# Changing a minibinder against a DUF3135 protein, side chain by side chain

The starting design was an 86-residue helical minibinder that laid its long first helix across its target, a DUF3135 domain-containing protein from Hyphomicrobiales. All structures and binding outcomes here were computed, and none was measured.

Target sequence: MTQRSGSDLNDEGLASALRRFPTHAPQIRDLIMRNENFRTICDDLACAEQALLAVDRLQVGIREARRREFKEMVDTLSTEIERLLTQTKVINISGWHDKQQ

Starting binder sequence: EEEEEEEEEEEEEEEEIILYIPFLIILVAFYLRRLRRFAGDEEVDKWEKRFKEVENSGKGGDIRELLEEALKLYEKVKEAWERARR

Co-folded model of the target and the binder:
């Protein structure tokens, strides 16, 4: 019953990027397939998000430092994704390029 | 009863180490990829080789030694990245 390919369901880097930049979905899907650096950034974002979900399991003495560090990692990666999406013109597919964004 | 408490305490400490190592590995990989932009491929390749050695030793080695090596690598790579991004 899914309309997505199996790789979308198993692709945590793609899922994280789509969740944060839903209006750029076609561009994200294209870049993640043809740009290894973008793929790595998305995968790192998913890893950092998962680490934040699990950070409370760490020892009290190191927990808050790691939480802050992974939050900074998420922010850095999100900014890089946004920058790459802004630099890359997505307008070679379908009609959404007709809209001012 | 005292011996039983020592075994539980050691088991809990090992579980905390096992949980922590993946977080360090994620951080090292993150900083290495970013460091490449500033330090160049040759220097980063040396750090990546060390990273792989640390990962491989964890598959058959002492978990405490693995934590020590992962922490050393993490601190060195993070320091290099912070210095480079300045």
């Amino acid at each position: 019953m899914t309309q997505r390919s199996g790789s979308d369901l198993n692709d945590e880097g793609l899922a994280s990027a789509l969740r944060r930049f839903p209006t750029h979905a076609p561009q994200i899907r294209d870049l993640i397939m043809r740009n290894e650096n973008f793929r790595t950034i998305c995968d790192d974002l998913a890893c950092a998000e998962q680490a934040l979900l699990a950070v409370d399991r760490l020892q009290v003495g190191i927990r808050e430092a790691r939480r802050r560090e992974f939050k900074e990692m998420v922010d850095t990666l999100s900014t890089e994704i946004e920058r790459l999406l802004t630099q890359t013109k997505v307008i070679n597919i379908s009609g959404w390029h007709d809209k001012q964004q | 009863e005292e011996e039983e408490e020592e075994e539980e305490e050691e088991e809990e400490e090992e579980e905390e180490i096992i949980l922590y190592i993946p977080f360090l590995i994620i951080l090292v990989a993150f900083y290495l990829r970013r460091l490449r932009r500033f330090a160049g491929d040759e220097e980063v390749d040396k750090w990546e080789k060390r990273f792989k050695e640390v990962e491989n030793s964890g598959k058959g080695g002492d978990i405490r030694e693995l934590l020590e090596e992962a922490l050393k690598l993490y601190e060195k790579v993070k320091e290099a990245w912070e210095r480079a991004r300045r």

The middle of the interface was hydrophobic. The binder's Tyr20, Phe23, Ile26, Leu27 and Phe30 covered a strip of the target that included Leu58, Phe70, Met73 and Leu77. At one end, the binder's Glu16 hydrogen-bonded to the target's Gln59. At the other, the binder's Arg33 formed a salt bridge with the target's Asp44, while Arg34 and Arg37 paired with the target's Glu80. Alongside the strip, the binder's Tyr31 joined Tyr74 and Lys78 from the third helix around the target's Glu69.

## Phenylalanine 30 to tyrosine, tyrosine 74 to leucine, lysine 78 to proline

Given Tyr30, Leu74 and Pro78, the variant was expected to fall far short of the starting design in binding. It could not be placed reliably on the target. Phe30 had rested on the target's Met73, Thr76 and Leu77, while Tyr74 and Lys78 had held the target's Glu69. Proline also tends to break helices, but the loss could not be assigned to any one change.

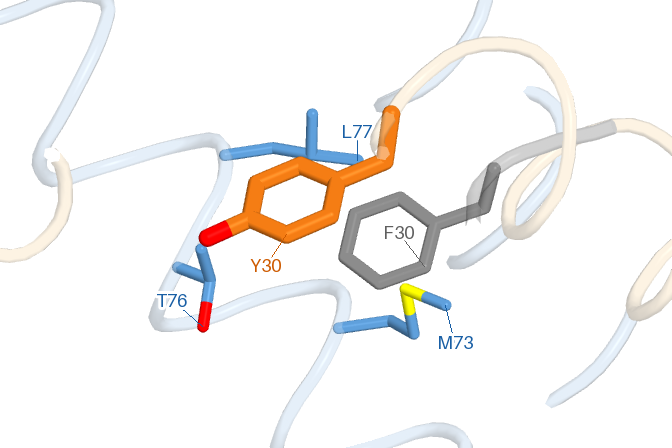
Phenylalanine 30 to tyrosine, with the old side chain in gray, the new one in orange and the target's Met73, Thr76 and Leu77 in blue. The close-ups each come from a single predicted structure, whose polar contacts are dashed; the text goes by what most predictions agree on, which may be fewer bonds.

## Tyrosine 31 to methionine

Methionine at binder position 31 likely disfavored complex formation, by a wide margin. Tyr31 had both leaned on the target's Glu69 and hydrogen-bonded to it, and without it no dependable complex emerged. Methionine lacks the ring and the hydroxyl, and either may have mattered.

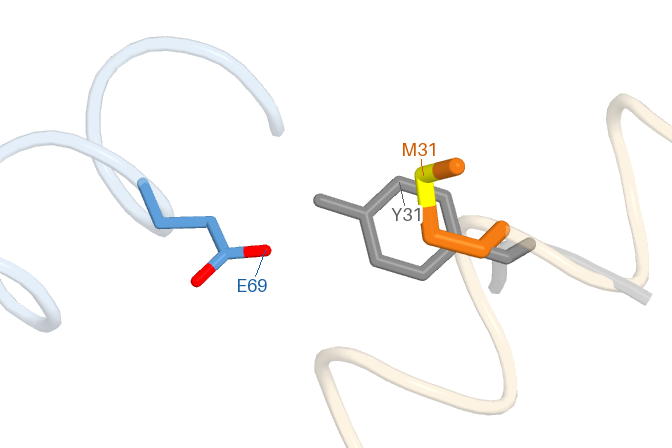
Tyrosine 31 to methionine beside the target's Glu69, with the variant laid onto the earlier pose.

## Glutamate 16 to methionine, phenylalanine 23 to alanine, arginine 33 to isoleucine

The predicted interaction suffered badly with Met16, Ala23 and Ile33 in the binder, whose position became uncertain. These changes removed the hydrogen-bonding partner of the target's Gln59, the ring among its Ala51, Ala54, Val55, Leu58 and Phe70, and the charge facing its Asp44. Any of these could have contributed.

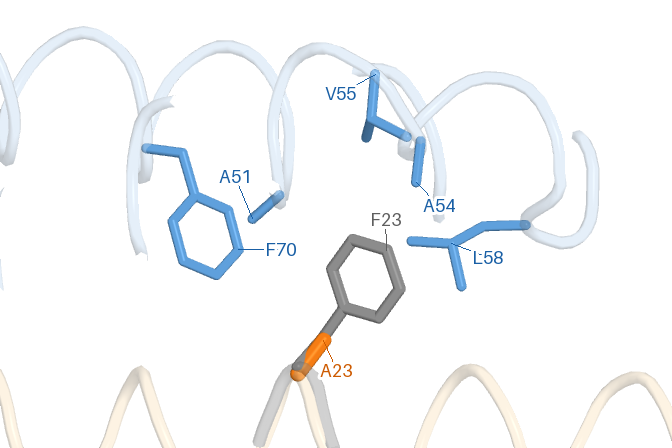
Phenylalanine 23 to alanine, overlaid on the earlier pose, with the target's Ala51, Ala54, Val55, Leu58 and Phe70.

## Leucine 19 to aspartate

With aspartate at binder position 19, binding was likely to be much poorer. Leu19 had only grazed the target's Arg57 and Leu58, whereas Asp19 lay against that arginine and formed a salt bridge. The contacts alone did not explain the drop. Perhaps the ion pair failed to repay the cost of stripping water from a charge beside the hydrophobic strip.

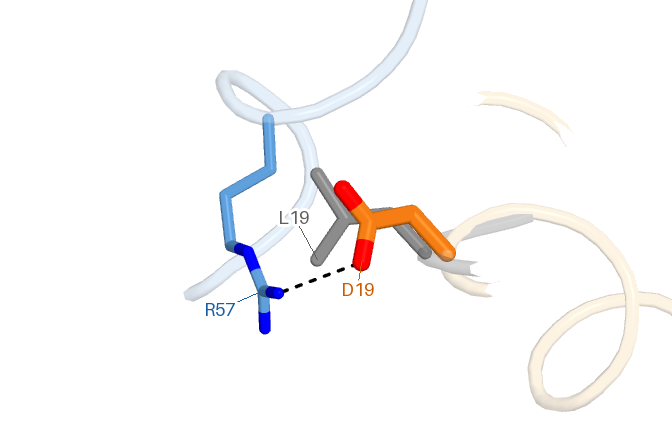
Leucine 19 to aspartate next to the target's Arg57.

## Glutamate 2 to asparagine

Benchmarked against the starting design, the Asn2 variant ranked about equally for predicted binding. Neither side chain made lasting contact with the target from this tip of the first helix. The change was not kept.

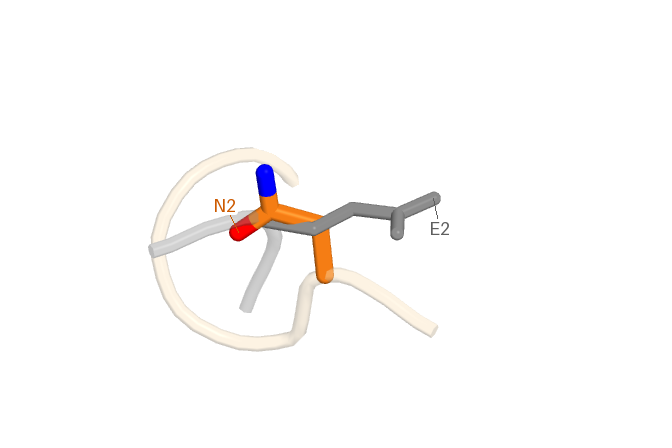
Glutamate 2 to asparagine, with no target residue near enough to draw.

## Tyrosine 20 to tryptophan

As long as it carried Trp20, the binder was predicted to trail the starting design badly. Tyr20 had nestled against the target's Leu58, Ile62 and Arg66, hydrogen-bonding to the last. The variant had no reliable placement, possibly because tryptophan is bulkier and lacks the hydroxyl.

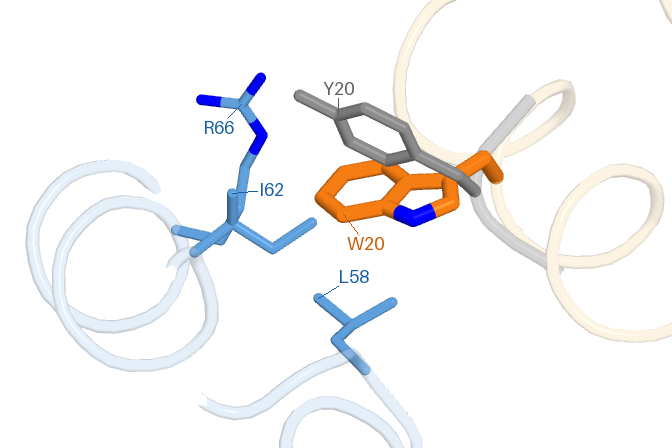
Tyrosine 20 to tryptophan among the target's Leu58, Ile62 and Arg66.

## Leucine 27 to asparagine

Given Asn27, the binder was expected to bind far less well than the starting design. Leu27 had sat mid-interface against the target's Glu69 and Phe70, and the variant yielded no convincing complex. Asparagine is close to leucine in size, so its polar amide was the more probable trouble.

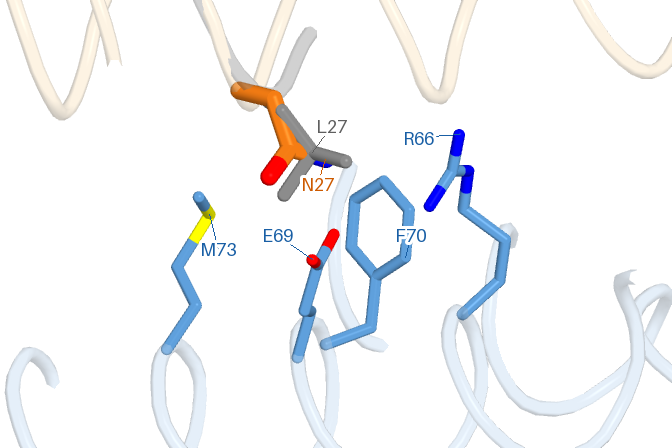
Leucine 27 to asparagine with the target's Arg66, Glu69, Phe70 and Met73.

## Leucine 19 to tryptophan, tyrosine 31 to asparagine, arginine 34 to asparagine

Together, Trp19, Asn31 and Asn34 in the binder were predicted to disfavor complex formation strongly. Trp19 gained packing against the target's Ala54, Arg57 and Leu58, but the short asparagines gave up the links to its Glu69 and Glu80. The binder shifted, so that its Phe23 left the target's Ala54, Val55 and Leu58, and its Glu75 approached the like charge of the target's Glu69. The new packing apparently could not offset these losses.

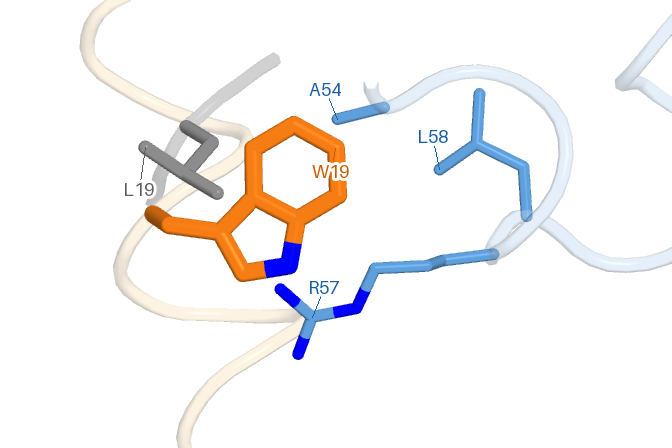
Leucine 19 to tryptophan near the target's Ala54, Arg57 and Leu58, with the old binder laid onto the new pose.

## Leucine 27 to glutamine, phenylalanine 30 to leucine, tyrosine 31 to leucine

The modelled interaction suffered heavily with Gln27, Leu30 and Leu31 in the binder, and no trustworthy arrangement was found. The original residues had covered the target from Glu69 to Leu77. Adding a polar group while removing two rings plausibly spoiled that fit, though no change was isolated.

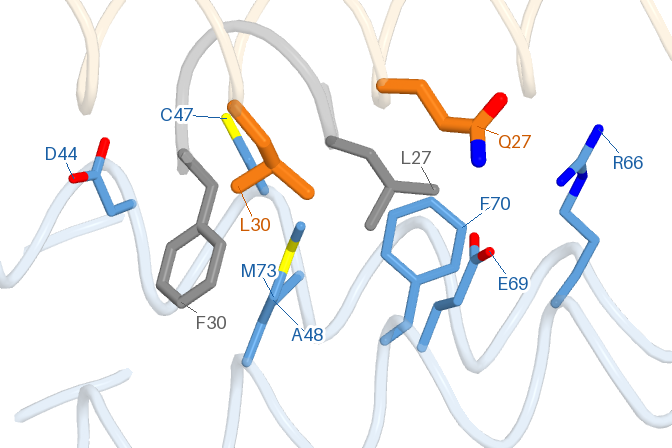
Phenylalanine 30 to leucine and leucine 27 to glutamine, with target residues including Cys47, Glu69, Phe70 and Met73.

## Glutamate 16 to alanine, tyrosine 31 to methionine, valine 44 to isoleucine

With Ala16, Met31 and Ile44 in the binder, binding was likely to be far poorer. The variant lacked the side chains at 16 and 31 that had hydrogen-bonded to the target's Gln59 and Glu69, and its placement was unresolved. Val44, in the binder's second helix, had made no regular target contact. Met31 had already been damaging alone and may have sufficed here.

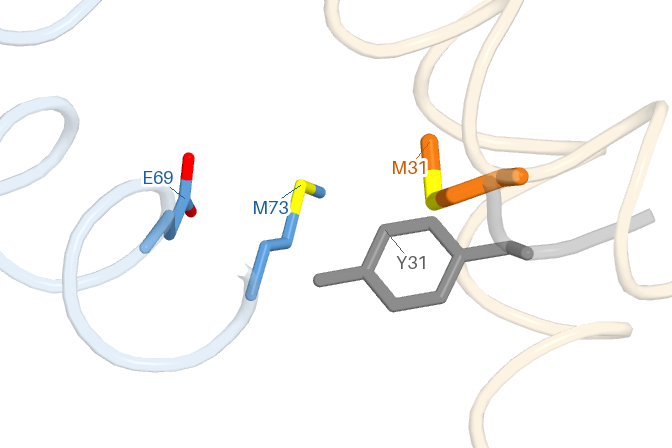
Tyrosine 31 to methionine near the target's Glu69 and Met73.

## Leucine 27 to tyrosine

Compared with the starting design, the Tyr27 variant ranked far lower for predicted binding. It found no well-defined seat on the target. The space that leucine had filled against the target's Glu69 and Phe70 may have been too tight for a ring, or too nonpolar for a hydroxyl.

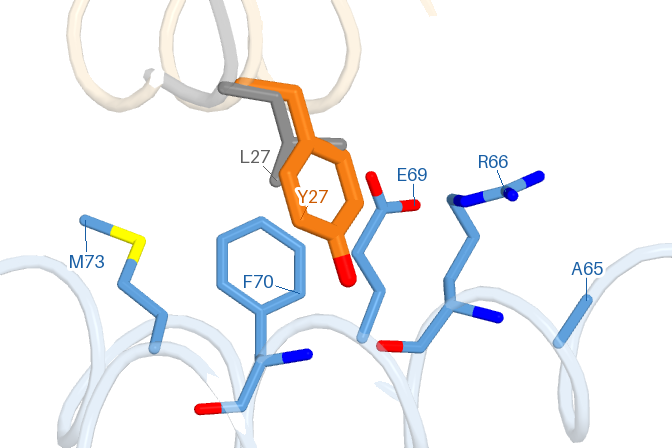
Leucine 27 to tyrosine, overlaid on the earlier pose, with the target's Ala65, Arg66, Glu69, Phe70 and Met73.

## Phenylalanine 23 to isoleucine

As long as Ile23 was included, the binder was expected to underperform the starting design. Isoleucine kept phenylalanine's contacts with the target's Ala54, Val55, Leu58 and Phe70 but no longer reached its Ala51. This suggested that the site rewarded size as well as hydrophobicity.

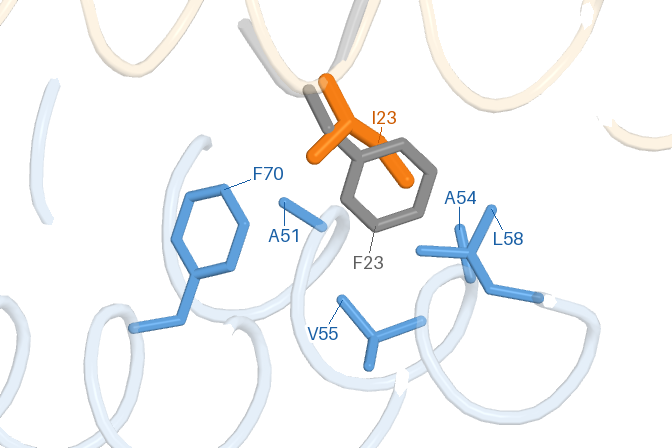
Phenylalanine 23 to isoleucine among the target's Ala51, Ala54, Val55, Leu58 and Phe70.

## Isoleucine 26 to threonine, leucine 27 to valine, tyrosine 31 to leucine

Given Thr26, Val27 and Leu31, the variant was expected to fall well behind in binding, by a large margin. Its bound position was unclear. The original side chains had covered the target's Glu69, Phe70 and Met73, and the smaller replacements may together have left gaps. The starting design remained the best design so far.

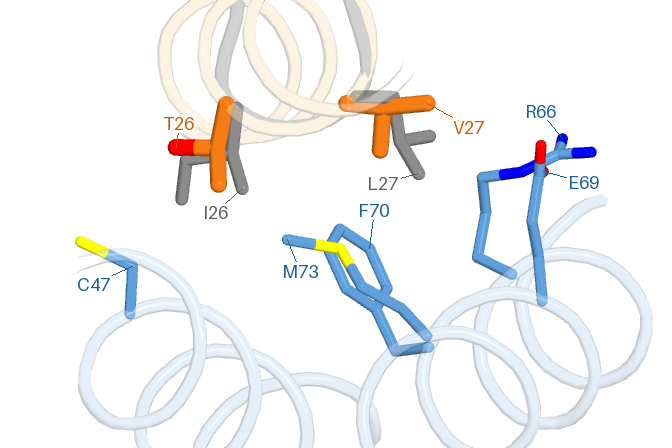
Leucine 27 to valine and isoleucine 26 to threonine, overlaid on the earlier pose, with the target's Cys47, Arg66, Glu69, Phe70 and Met73.

## Tyrosine 74 to histidine

Histidine at position 74 of the binder's third helix likely favored complex formation. Tyr74 had hydrogen-bonded to the target's Arg66 and Glu69 and pressed against the latter. His74 kept only the hydrogen bond to that glutamate, while the binder's Lys78 now packed against it. The smaller ring may have let the lysine settle closer. This variant became the best design so far, and His74 was carried forward.

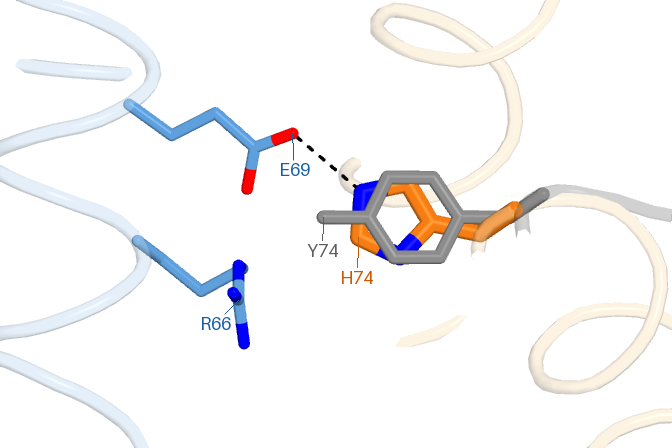
Tyrosine 74 to histidine beside the target's Arg66 and Glu69.

## Glutamate 16 to alanine, tyrosine 20 to glutamate, histidine 74 to phenylalanine

With Ala16, Glu20 and Phe74 in the binder, the predicted interaction suffered relative to the His74 design. Ala16 and Phe74 touched the target's Gln59 and Glu69, respectively, but without the former hydrogen bonds. Glu20 still met the target's Ile62 and gained a salt bridge to its Arg66, but lost its Leu58. The binder's Lys78 also no longer sat near that like-charged arginine. Better charge pairing seemingly did not make up for the lost packing and hydrogen bonds.

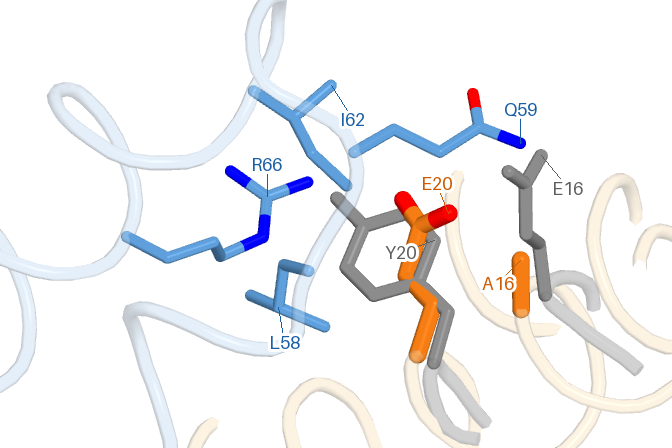
Tyrosine 20 to glutamate and glutamate 16 to alanine, with the target's Leu58, Gln59, Ile62 and Arg66.

## Leucine 27 to asparagine, alongside His74

When Asn27 was put into the His74 design, binding was again likely to be far poorer. Leucine's packing against the target's Glu69 and Phe70 gave way to an uncertain complex, reinforcing the inference that this spot needed a nonpolar side chain.

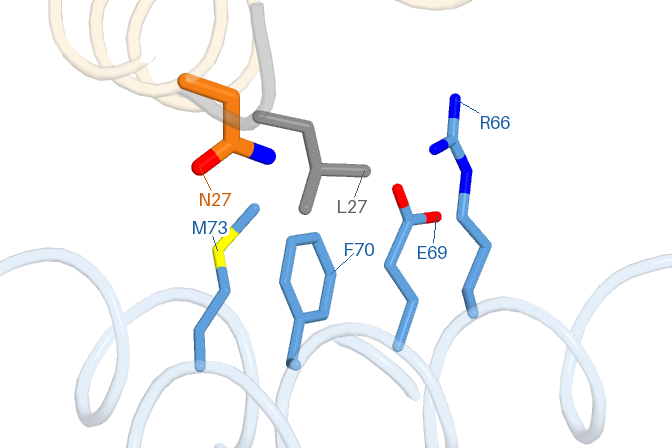
Leucine 27 to asparagine amid the target's Arg66, Glu69, Phe70 and Met73.

## Histidine 74 to asparagine

Benchmarked against the best design so far, the Asn74 variant ranked much lower for computed binding. His74 had hydrogen-bonded to the target's Glu69, and the variant could not be positioned with confidence. Asparagine can donate hydrogen bonds too, so its shorter reach or missing ring may have been responsible.

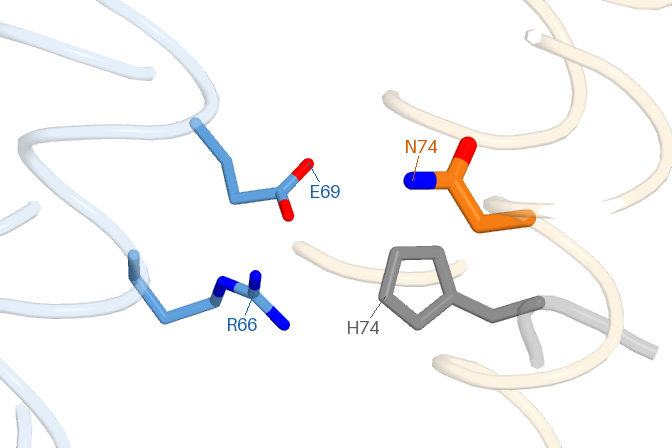
Histidine 74 to asparagine beside the target's Arg66 and Glu69.

## Tyrosine 31 to arginine

As long as it included Arg31, the binder was predicted to lag far behind the best design so far. Despite its complementary charge, arginine only brushed the target's Glu69, where tyrosine had packed and hydrogen-bonded. That glutamate also lost its hydrogen bond from the binder's His74 and its packing with the binder's Lys78. Tyr31 therefore seemed to organize the whole cluster.

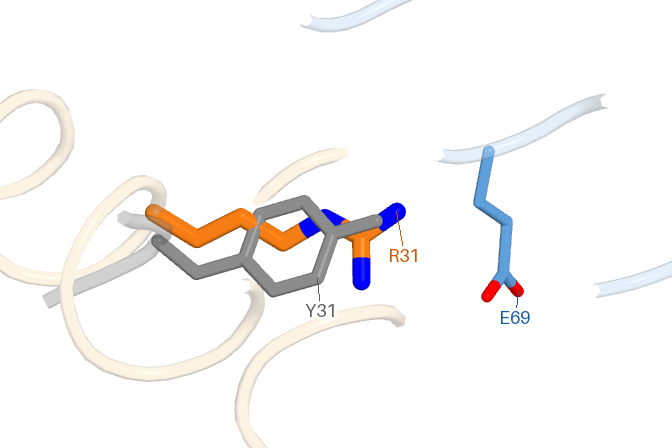
Tyrosine 31 to arginine next to the target's Glu69.

## Valine 44 to isoleucine, glutamate 68 to alanine, tryptophan 81 to tyrosine

Given Ile44, Ala68 and Tyr81, the variant was expected to surpass the best design so far in binding. None of the old residues, in the binder's second and third helices, had consistently touched the target. Among the new ones only Tyr81 reached it, skimming the target's Thr76. The contacts did little to explain the gain, which may have come from the binder's own packing or helix stability. All three changes were kept, with none singled out.

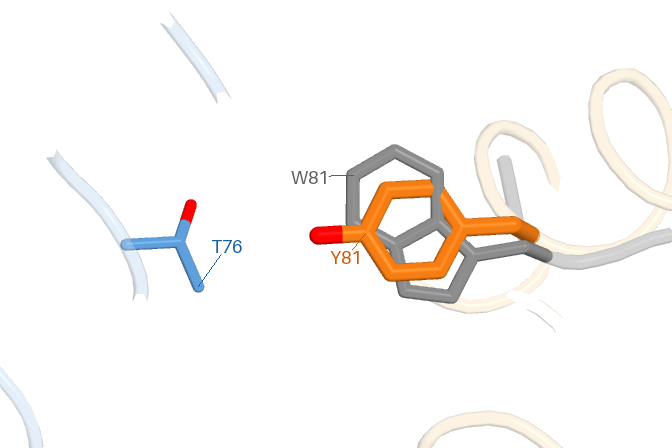
Tryptophan 81 to tyrosine near the target's Thr76.

## The design with Ile44, Ala68, His74 and Tyr81

That last variant was the best overall and was predicted to bind better than the start. Its confidently modelled interface retained the first helix's original contacts. In addition, the binder's Leu19 now rested on the target's Arg57 and Leu58, and the binder's Ile26 reached the target's Cys47. One possible strain was the binder's Arg37 lying near the target's Arg83.

Final binder sequence: EEEEEEEEEEEEEEEEIILYIPFLIILVAFYLRRLRRFAGDEEIDKWEKRFKEVENSGKGGDIRELLAEALKLHEKVKEAYERARR

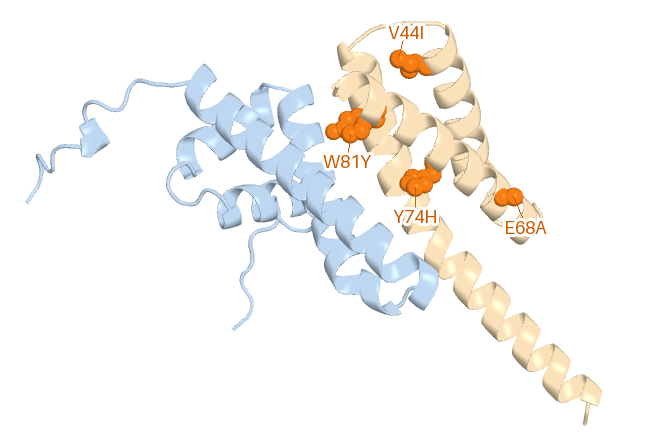
The whole final complex, with the target in pale blue, the binder in pale orange and side chains that differ from the start as orange spheres.

## What this target wants from a binder

The predictions favored a closely fitted hydrophobic face over the target's Leu58, Phe70 and Met73. On the binder, that meant tyrosine at 20, the full phenylalanine ring at 23 and leucine at 27, where both a polar and a larger replacement fared badly. Ile26 and Phe30 completed the face, while Glu16, Arg33, Arg34 and Arg37 supplied polar contacts at its ends, though none of these was changed alone.

Around the target's Glu69, the predictions favored rings able to donate a hydrogen bond: tyrosine at binder position 31 and histidine at 74, supported by Lys78. They argued against replacing Tyr31 with a flexible chain, and against trading a neutral side chain at 19 or 31 for a charge just because an opposite charge lay nearby. The predicted gains came from leaving the first helix intact and adjusting the helices beside it.